Interviewer: The target is a glyoxalase/bleomycin resistance/extradiol dioxygenase family protein.

Target sequence: MNIAHVALWTRSLDAQVQFWETVFGGRSNDRYVSKNRPGFKSHFITLDDGPTIELMTLPGLPSAPSHPEFVGWAHIAINVGSKAQVDSMAAQAQASGSLLSAPRMTGDGFYEAVIADPDGNRIELVGA

Starting binder: SEEREARKRRARILLGLMAYFAAKGNDVVSEEQAEEISEFLSPEEIEETKAEFRERIEEALAQ

Co-folded model of the target and the binder:
């Protein structure tokens, strides 16, 4: 078994596509516009490995909760290959105002930082 | 209000990321993005914030 894709709702579909392309070097398919659900639009982002990322939008989506922790899927984690790459990406996220947690060694031995996507969703950057 | 301040913070995150995309050569700005930002930031705030992020991003990329 493997994960085929992970999906997220966004109010900012264009910004999400730009984010995955620019930050992670992802490749997007053409925008899908649903005939069965008016206003539904999506993209699939392909990375070098792992599941695809499904970006979805609908008109009038509610805002995410303001509390940083709530019941549900908490984050996705992306292995970026090295501690140096974690540091580099975290510095760029800090400069753009999107760093949520600075790089650190975790108690279980991983080197991680946390960045925000355009909707404020949490993405962990993990070094090898 | 707490919700309005939270949305203003998210508008700043989006604006900073758009400045980063532009610095990486991905400078397309959709009407959707422009509308989201201008709902919560004045034109003056937008230009000041863009200039701030541009400087910070240029410094970070030079490293």

Designer: All structures here are computed, as is every judgment that binding rises, falls or holds.

Interviewer: The first round puts proline in place of the binder's Leu17, which rests against the target's Phe19, Ser98 and Pro118. Can this variant out-bind the starting design?

Designer: No, it is predicted to fall far short, with no reliable placement on the target. Proline probably disrupts the first helix while removing a hydrophobic anchor.

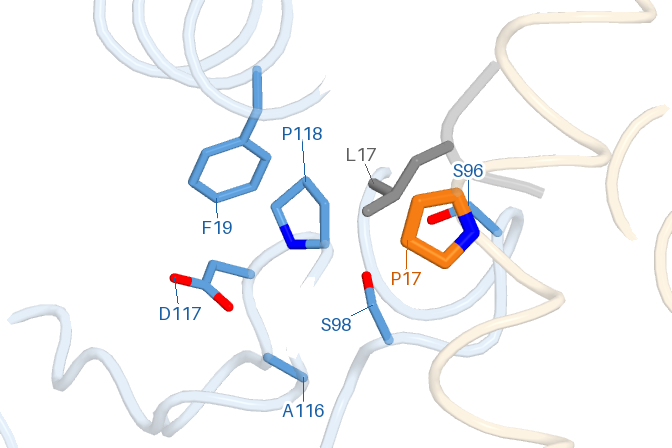
Proline in place of Leu17, with the old side chain gray, the new one orange and target residues, including Phe19, Ser98 and Pro118, blue. Dashes in these pictures mark polar contacts in a single prediction; some don't hold up in repeat predictions, and the text doesn't count them.

Interviewer: Next come tyrosine in place of Arg10, which grazes the target's Ala64, Pro65 and Asp119, and threonine in place of Tyr20, which contacts its Thr22 and hydrogen-bonds to Gln92. These would impair recognition. True?

Designer: True, predicted recognition suffers badly, and no dependable complex emerges. Either replacement could be responsible.

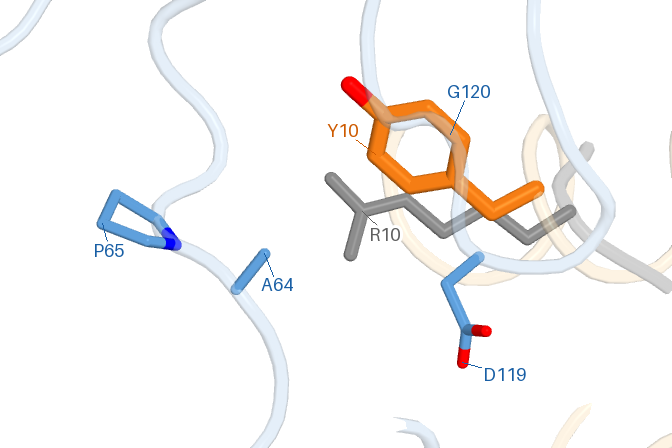
Tyrosine in place of Arg10, near the target's Ala64, Pro65 and Asp119.

Interviewer: Does leucine in place of Ile57, which lies against the target's Ala95 and Ser96, leave binding unchanged?

Designer: No, predicted binding goes down. Leucine keeps those contacts, but the binder's Glu32 and Arg56 each lose a hydrogen bond to target backbone. The different branching may shift how the binder sits.

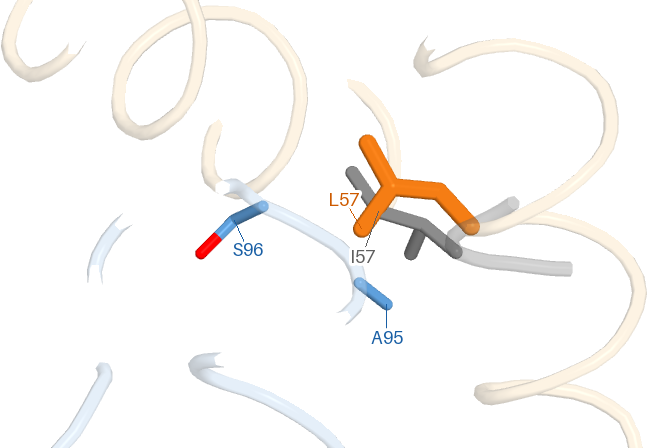
Leucine in place of Ile57, beside the target's Ala95 and Ser96.

Interviewer: Verdict on threonine in place of Val28, a loop residue whose backbone hydrogen-bonds to the target's Gln18?

Designer: Neutral in the predictions, so valine stays. The bond survives, presumably because it doesn't involve this side chain.

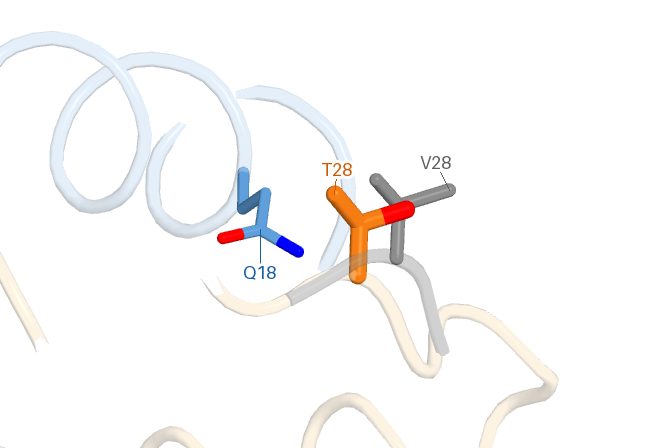
Threonine in place of Val28, beside the target's Gln18.

Interviewer: Now asparagine in place of Gly16, which just brushes the target's Ser96, and glutamate in place of Arg56, which touches its Ala95 and hydrogen-bonds to the backbone there and at Gln94. Can this pair do better?

Designer: No, it is predicted to fall far short, without a credible binding arrangement. Crowding at 16 or charge reversal at 56 could explain it.

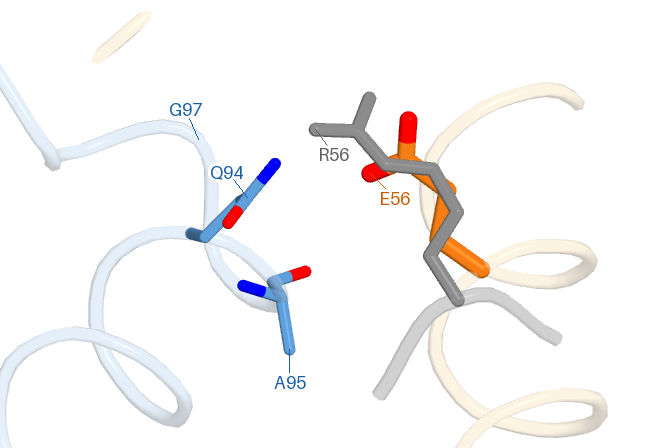
Glutamate in place of Arg56, near the target's Gln94 and Ala95.

Interviewer: Tyrosine in place of Ile13, which skims the target's Ser96 to Ser98 and Asp117, would impair recognition. True?

Designer: Not true; predicted recognition stays steady, and isoleucine remains. Tyrosine settles against the target's Gly97, Ser98, Asp117 and Pro118 and hydrogen-bonds to the backbone of Ala116 and Asp117. However, the binder's Leu17 loses touch with the target's Phe19 and Ser98, perhaps cancelling the gain.

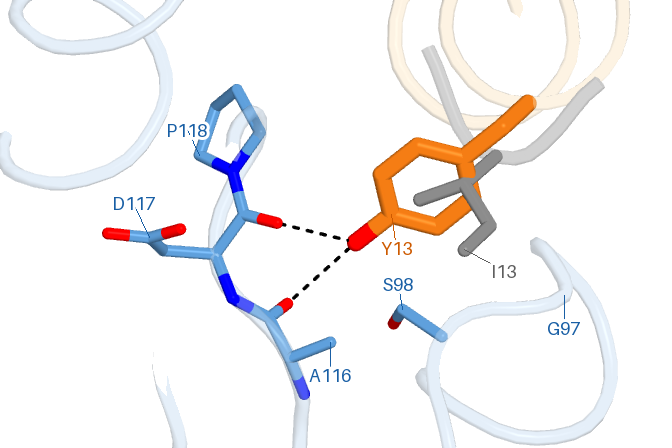
Tyrosine in place of Ile13, near the target's Ser98, Ala116 and Asp117.

Interviewer: Phe21, on the first helix, nestles against the target's Gln18, Phe19 and Thr22. Does tyrosine in its place leave binding unchanged?

Designer: No, predicted binding drops sharply. The ring keeps its neighbors, but the binder's Lys24 leaves the target's Thr22, and its Asn26 loses a hydrogen bond to Gln18. The added hydroxyl may fit poorly here, disturbing the nearby loop.

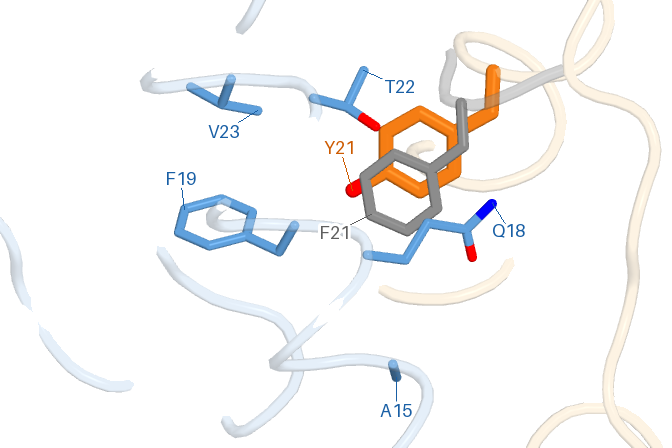
Tyrosine in place of Phe21, beside the target's Gln18, Phe19 and Thr22.

Interviewer: Glu32 touches the target's Ser12 and hydrogen-bonds to the backbone of Leu13 and Asp14, despite sharing Asp14's charge. Verdict on proline there, with methionine in place of Ile57, by the target's Ala95 and Ser96?

Designer: Strongly detrimental, as modelled, with no trustworthy fit. Proline cannot make those bonds, but position 57 has already looked sensitive, so either may contribute.

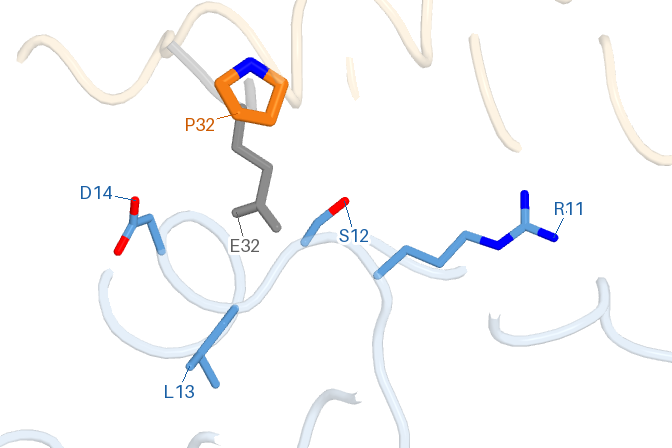
Proline in place of Glu32, near the target's Ser12, Leu13 and Asp14.

Interviewer: Can asparagine in place of Gly16, next to the target's Ser96, improve binding on its own?

Designer: No, it is predicted to fall far short, again without a reliable placement. There is probably too little room for this side chain. It alone could account for the earlier paired loss, leaving glutamate at 56 unjudged.

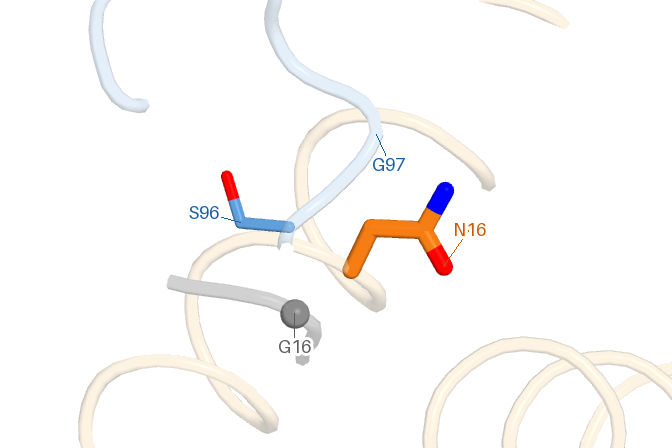
Asparagine in place of Gly16, near the target's Ser96 and Gly97.

Interviewer: Histidine in place of Phe53, which covers the target's Ser96 and Gly97, would impair recognition. True?

Designer: Not true; modelled recognition holds, and phenylalanine stays. Histidine still meets Ser96 and hydrogen-bonds to the target's Ala95 backbone, while the binder's Arg56 loses its bonds there. It looks like an even trade.

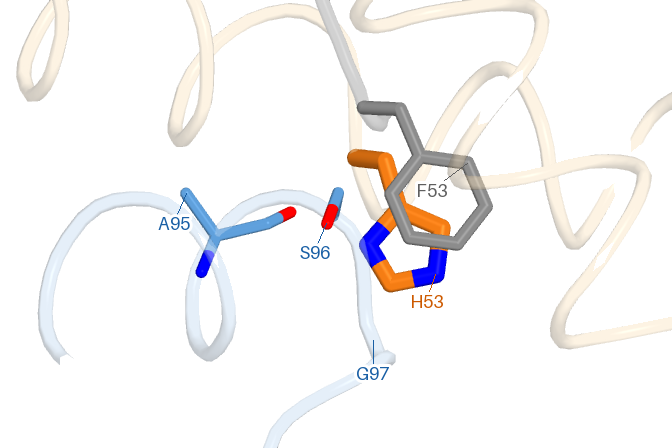
Histidine in place of Phe53, beside the target's Ala95, Ser96 and Gly97.

Interviewer: Does leucine in place of Ala60, which hardly reaches the target's Ala91 and Ala95, leave binding unchanged?

Designer: No, predicted binding goes up, making this the best design so far. Leucine extends from the third helix to both alanines and the target's Gln92, likely burying more nonpolar surface. The gain comes even though the binder's Glu32 loses its hydrogen bonds.

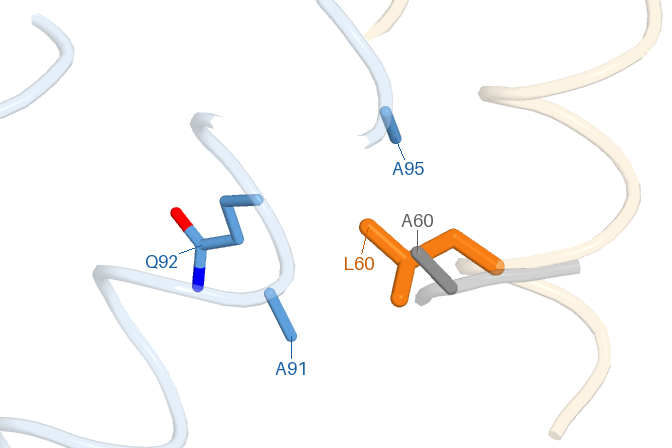
Leucine in place of Ala60, beside the target's Ala91, Gln92 and Ala95.

Interviewer: Building on that, take asparagine in place of Leu17, which contacts the target's Phe19, Ser98, Asp117 and Pro118, and histidine in place of Phe53, over its Ser96 and Gly97. Verdict?

Designer: Severely detrimental by prediction, with no convincing complex. Histidine alone was tolerated earlier, so suspicion falls on polar asparagine occupying a largely nonpolar site.

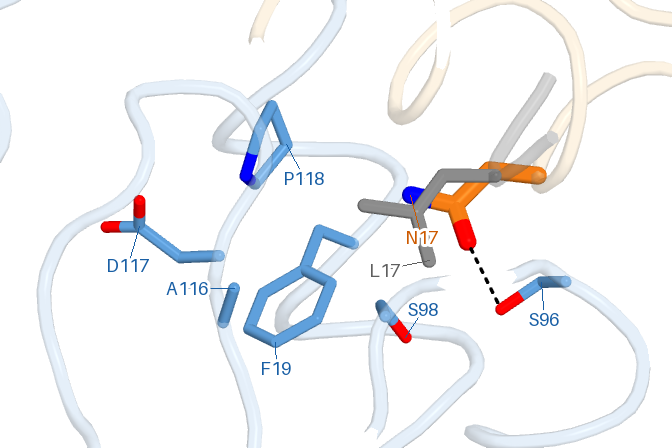
Asparagine in place of Leu17, near the target's Phe19, Ser98 and Pro118.

Interviewer: Next is aspartate in place of Arg7, which hydrogen-bonds to the target's Ser63 near its positive Arg11, plus threonine in place of Arg56, which contacts its Gln94 backbone and Ala95. Can they beat the best design so far?

Designer: Yes, they are predicted to, and both carry forward. Aspartate keeps the Ser63 bond and removes the like-charge pairing. Threonine touches Ala95 and hydrogen-bonds to its backbone. Reduced repulsion is a plausible reason, but the credit can't be divided.

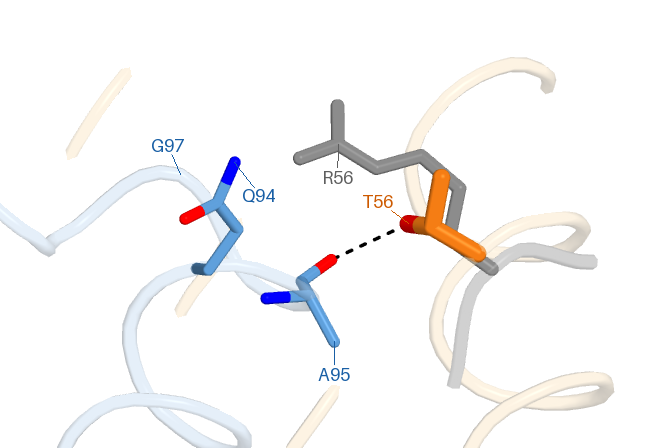
Threonine in place of Arg56, near the target's Gln94 and Ala95.

Interviewer: Arg10 now hydrogen-bonds to the target's backbone at Ala64 and Pro65 and touches Asp119. Glu36 contacts the target's Arg11 and hydrogen-bonds to Ser12, close to negative Asp119. Alanine at 10 with phenylalanine at 36 would impair recognition. True?

Designer: True, predicted recognition is greatly impaired. Alanine only grazes the target's Pro118 and Asp119, and phenylalanine scarcely meets Arg11. Both positions give up hydrogen bonds, which probably explains the loss.

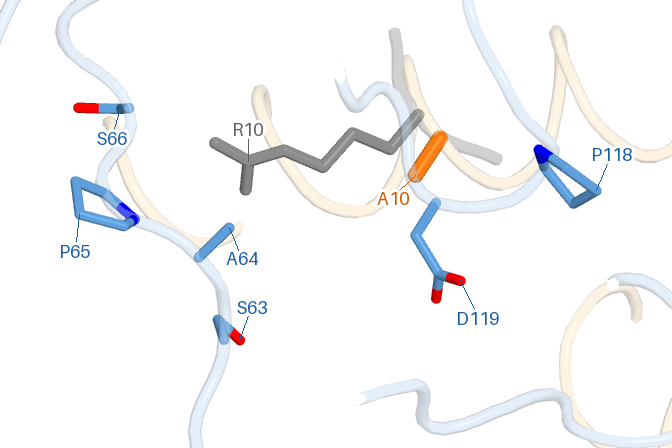
Alanine in place of Arg10, near the target's Ala64, Pro65 and Asp119.

Interviewer: Consider glutamine in place of that same Glu36, with leucine in place of Tyr20, which contacts the target's Thr22, Gln92 and Ser96 and hydrogen-bonds to Gln92. Is binding unchanged?

Designer: No, computed binding rises, and both join the best design so far. Glutamine keeps the Ser12 bond without putting negative charge near Asp119. Leucine still touches Gln92 and Ser96, while the binder's Lys24 takes up hydrogen bonding to Gln92 and its Glu39 forms a salt bridge with the target's Arg11. Either replacement may drive the gain.

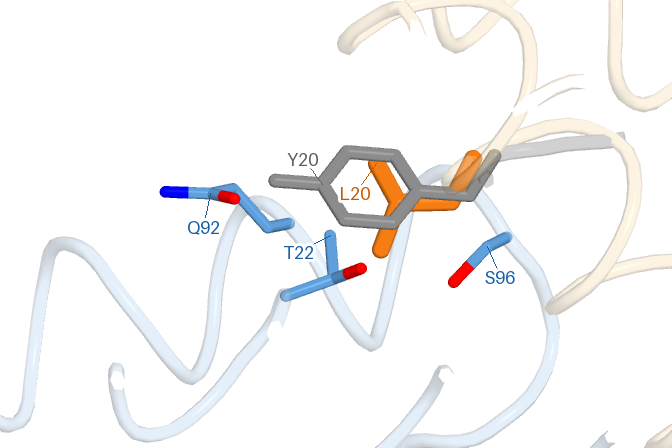
Leucine in place of Tyr20, near the target's Thr22, Gln92 and Ser96.

Interviewer: Verdict on lysine in place of Leu17, amid the target's Phe19, Ser98, Asp117 and Pro118?

Designer: Heavily detrimental in the model, which finds no dependable fit. Despite the nearby aspartate, burying a charge is probably too costly. Together with proline and asparagine, this suggests the site needs a hydrophobic residue that suits a helix.

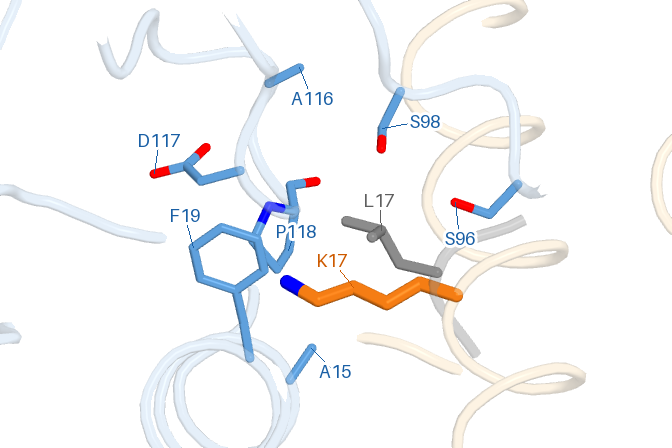
Lysine in place of Leu17, laid onto the earlier design's pose near the target's Phe19, Asp117 and Pro118.

Interviewer: Now aspartate in place of Glu2, which skims the target's Ser66 and His67, and glycine in place of Arg10, which engages its Ala64 backbone and Asp119. Can this variant bind better?

Designer: No, it is predicted to fall far short. Neither new residue holds a stable contact, and the binder's Glu39 loses its salt bridge. Every variant lacking Arg10 has fared badly, which implicates it, though it was never replaced alone.

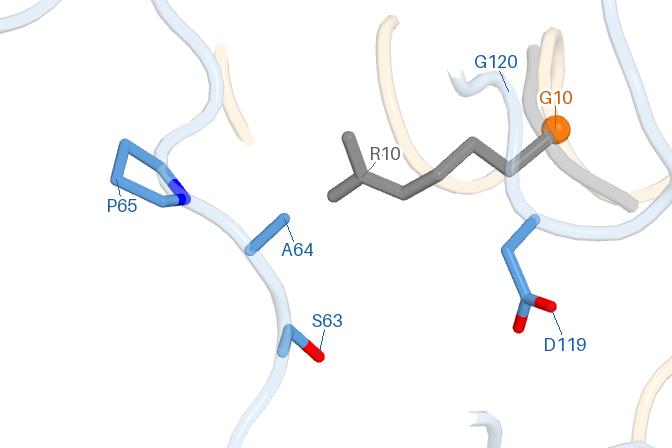
Glycine in place of Arg10, near the target's Ala64 and Asp119.

Interviewer: Isoleucine in place of Glu32, which touches the target's Ser12 near negative Asp14, would impair recognition. True?

Designer: Not true; predicted recognition stays about level, so glutamate remains. Isoleucine merely brushes the target's Arg11. Relief from repulsion may be offset by the binder's Ser30 and Gln33 losing hydrogen bonds to the target's Asp14 and Gln18, respectively.

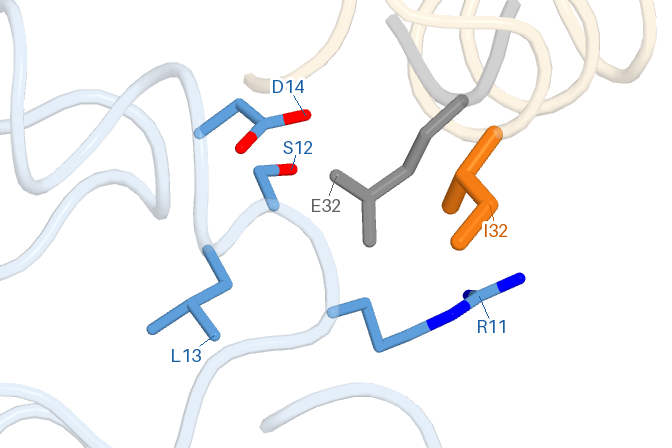
Isoleucine in place of Glu32, near the target's Arg11, Ser12 and Asp14.

Interviewer: Which design is best overall?

Designer: The one carrying Asp7, Leu20, Gln36, Thr56 and Leu60. It is predicted to bind far better than the start, with a confidently modelled interface.

Final binder: SEEREADKRRARILLGLMALFAAKGNDVVSEEQAEQISEFLSPEEIEETKAEFRETIEELLAQ

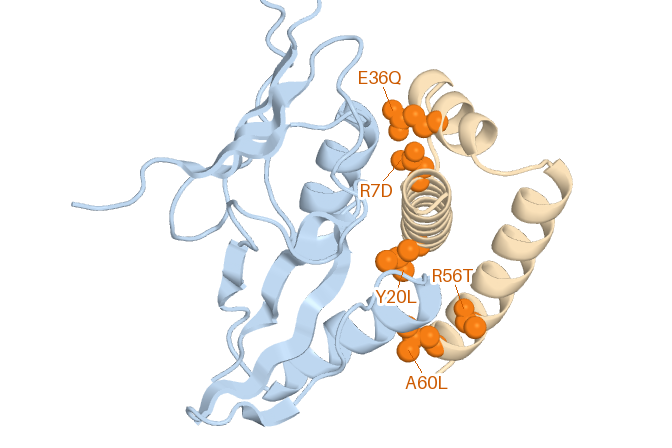
The whole final complex, with the target pale blue, the binder pale orange and side chains that differ from the start as orange spheres.

Interviewer: What does this target want from a binder?

Designer: The predictions favor a hydrophobic center: the binder's Leu17 against the target's Phe19 and Pro118, Phe21 against its Gln18, Phe19 and Thr22, and tiny Gly16 alongside. The target's helix from Ala91 to Ser96 suits nonpolar side chains, here Leu20, Ile57 and Leu60.

Around that center, they favor polar partners: the binder's Arg10 for the target's Ala64 backbone, Asn26 for Gln18 and Thr22, Gln36 for Ser12, and Glu39 for Arg11. Removing like charges near the target's Arg11 and Asp119 accompanied predicted gains, though always with another replacement. Binder positions 13, 28, 32 and 53 tolerate some change, without benefit.

They disfavor proline, polar or charged residues at binder position 17, asparagine at 16, tyrosine at 21, leucine at 57 and, probably, giving up Arg10.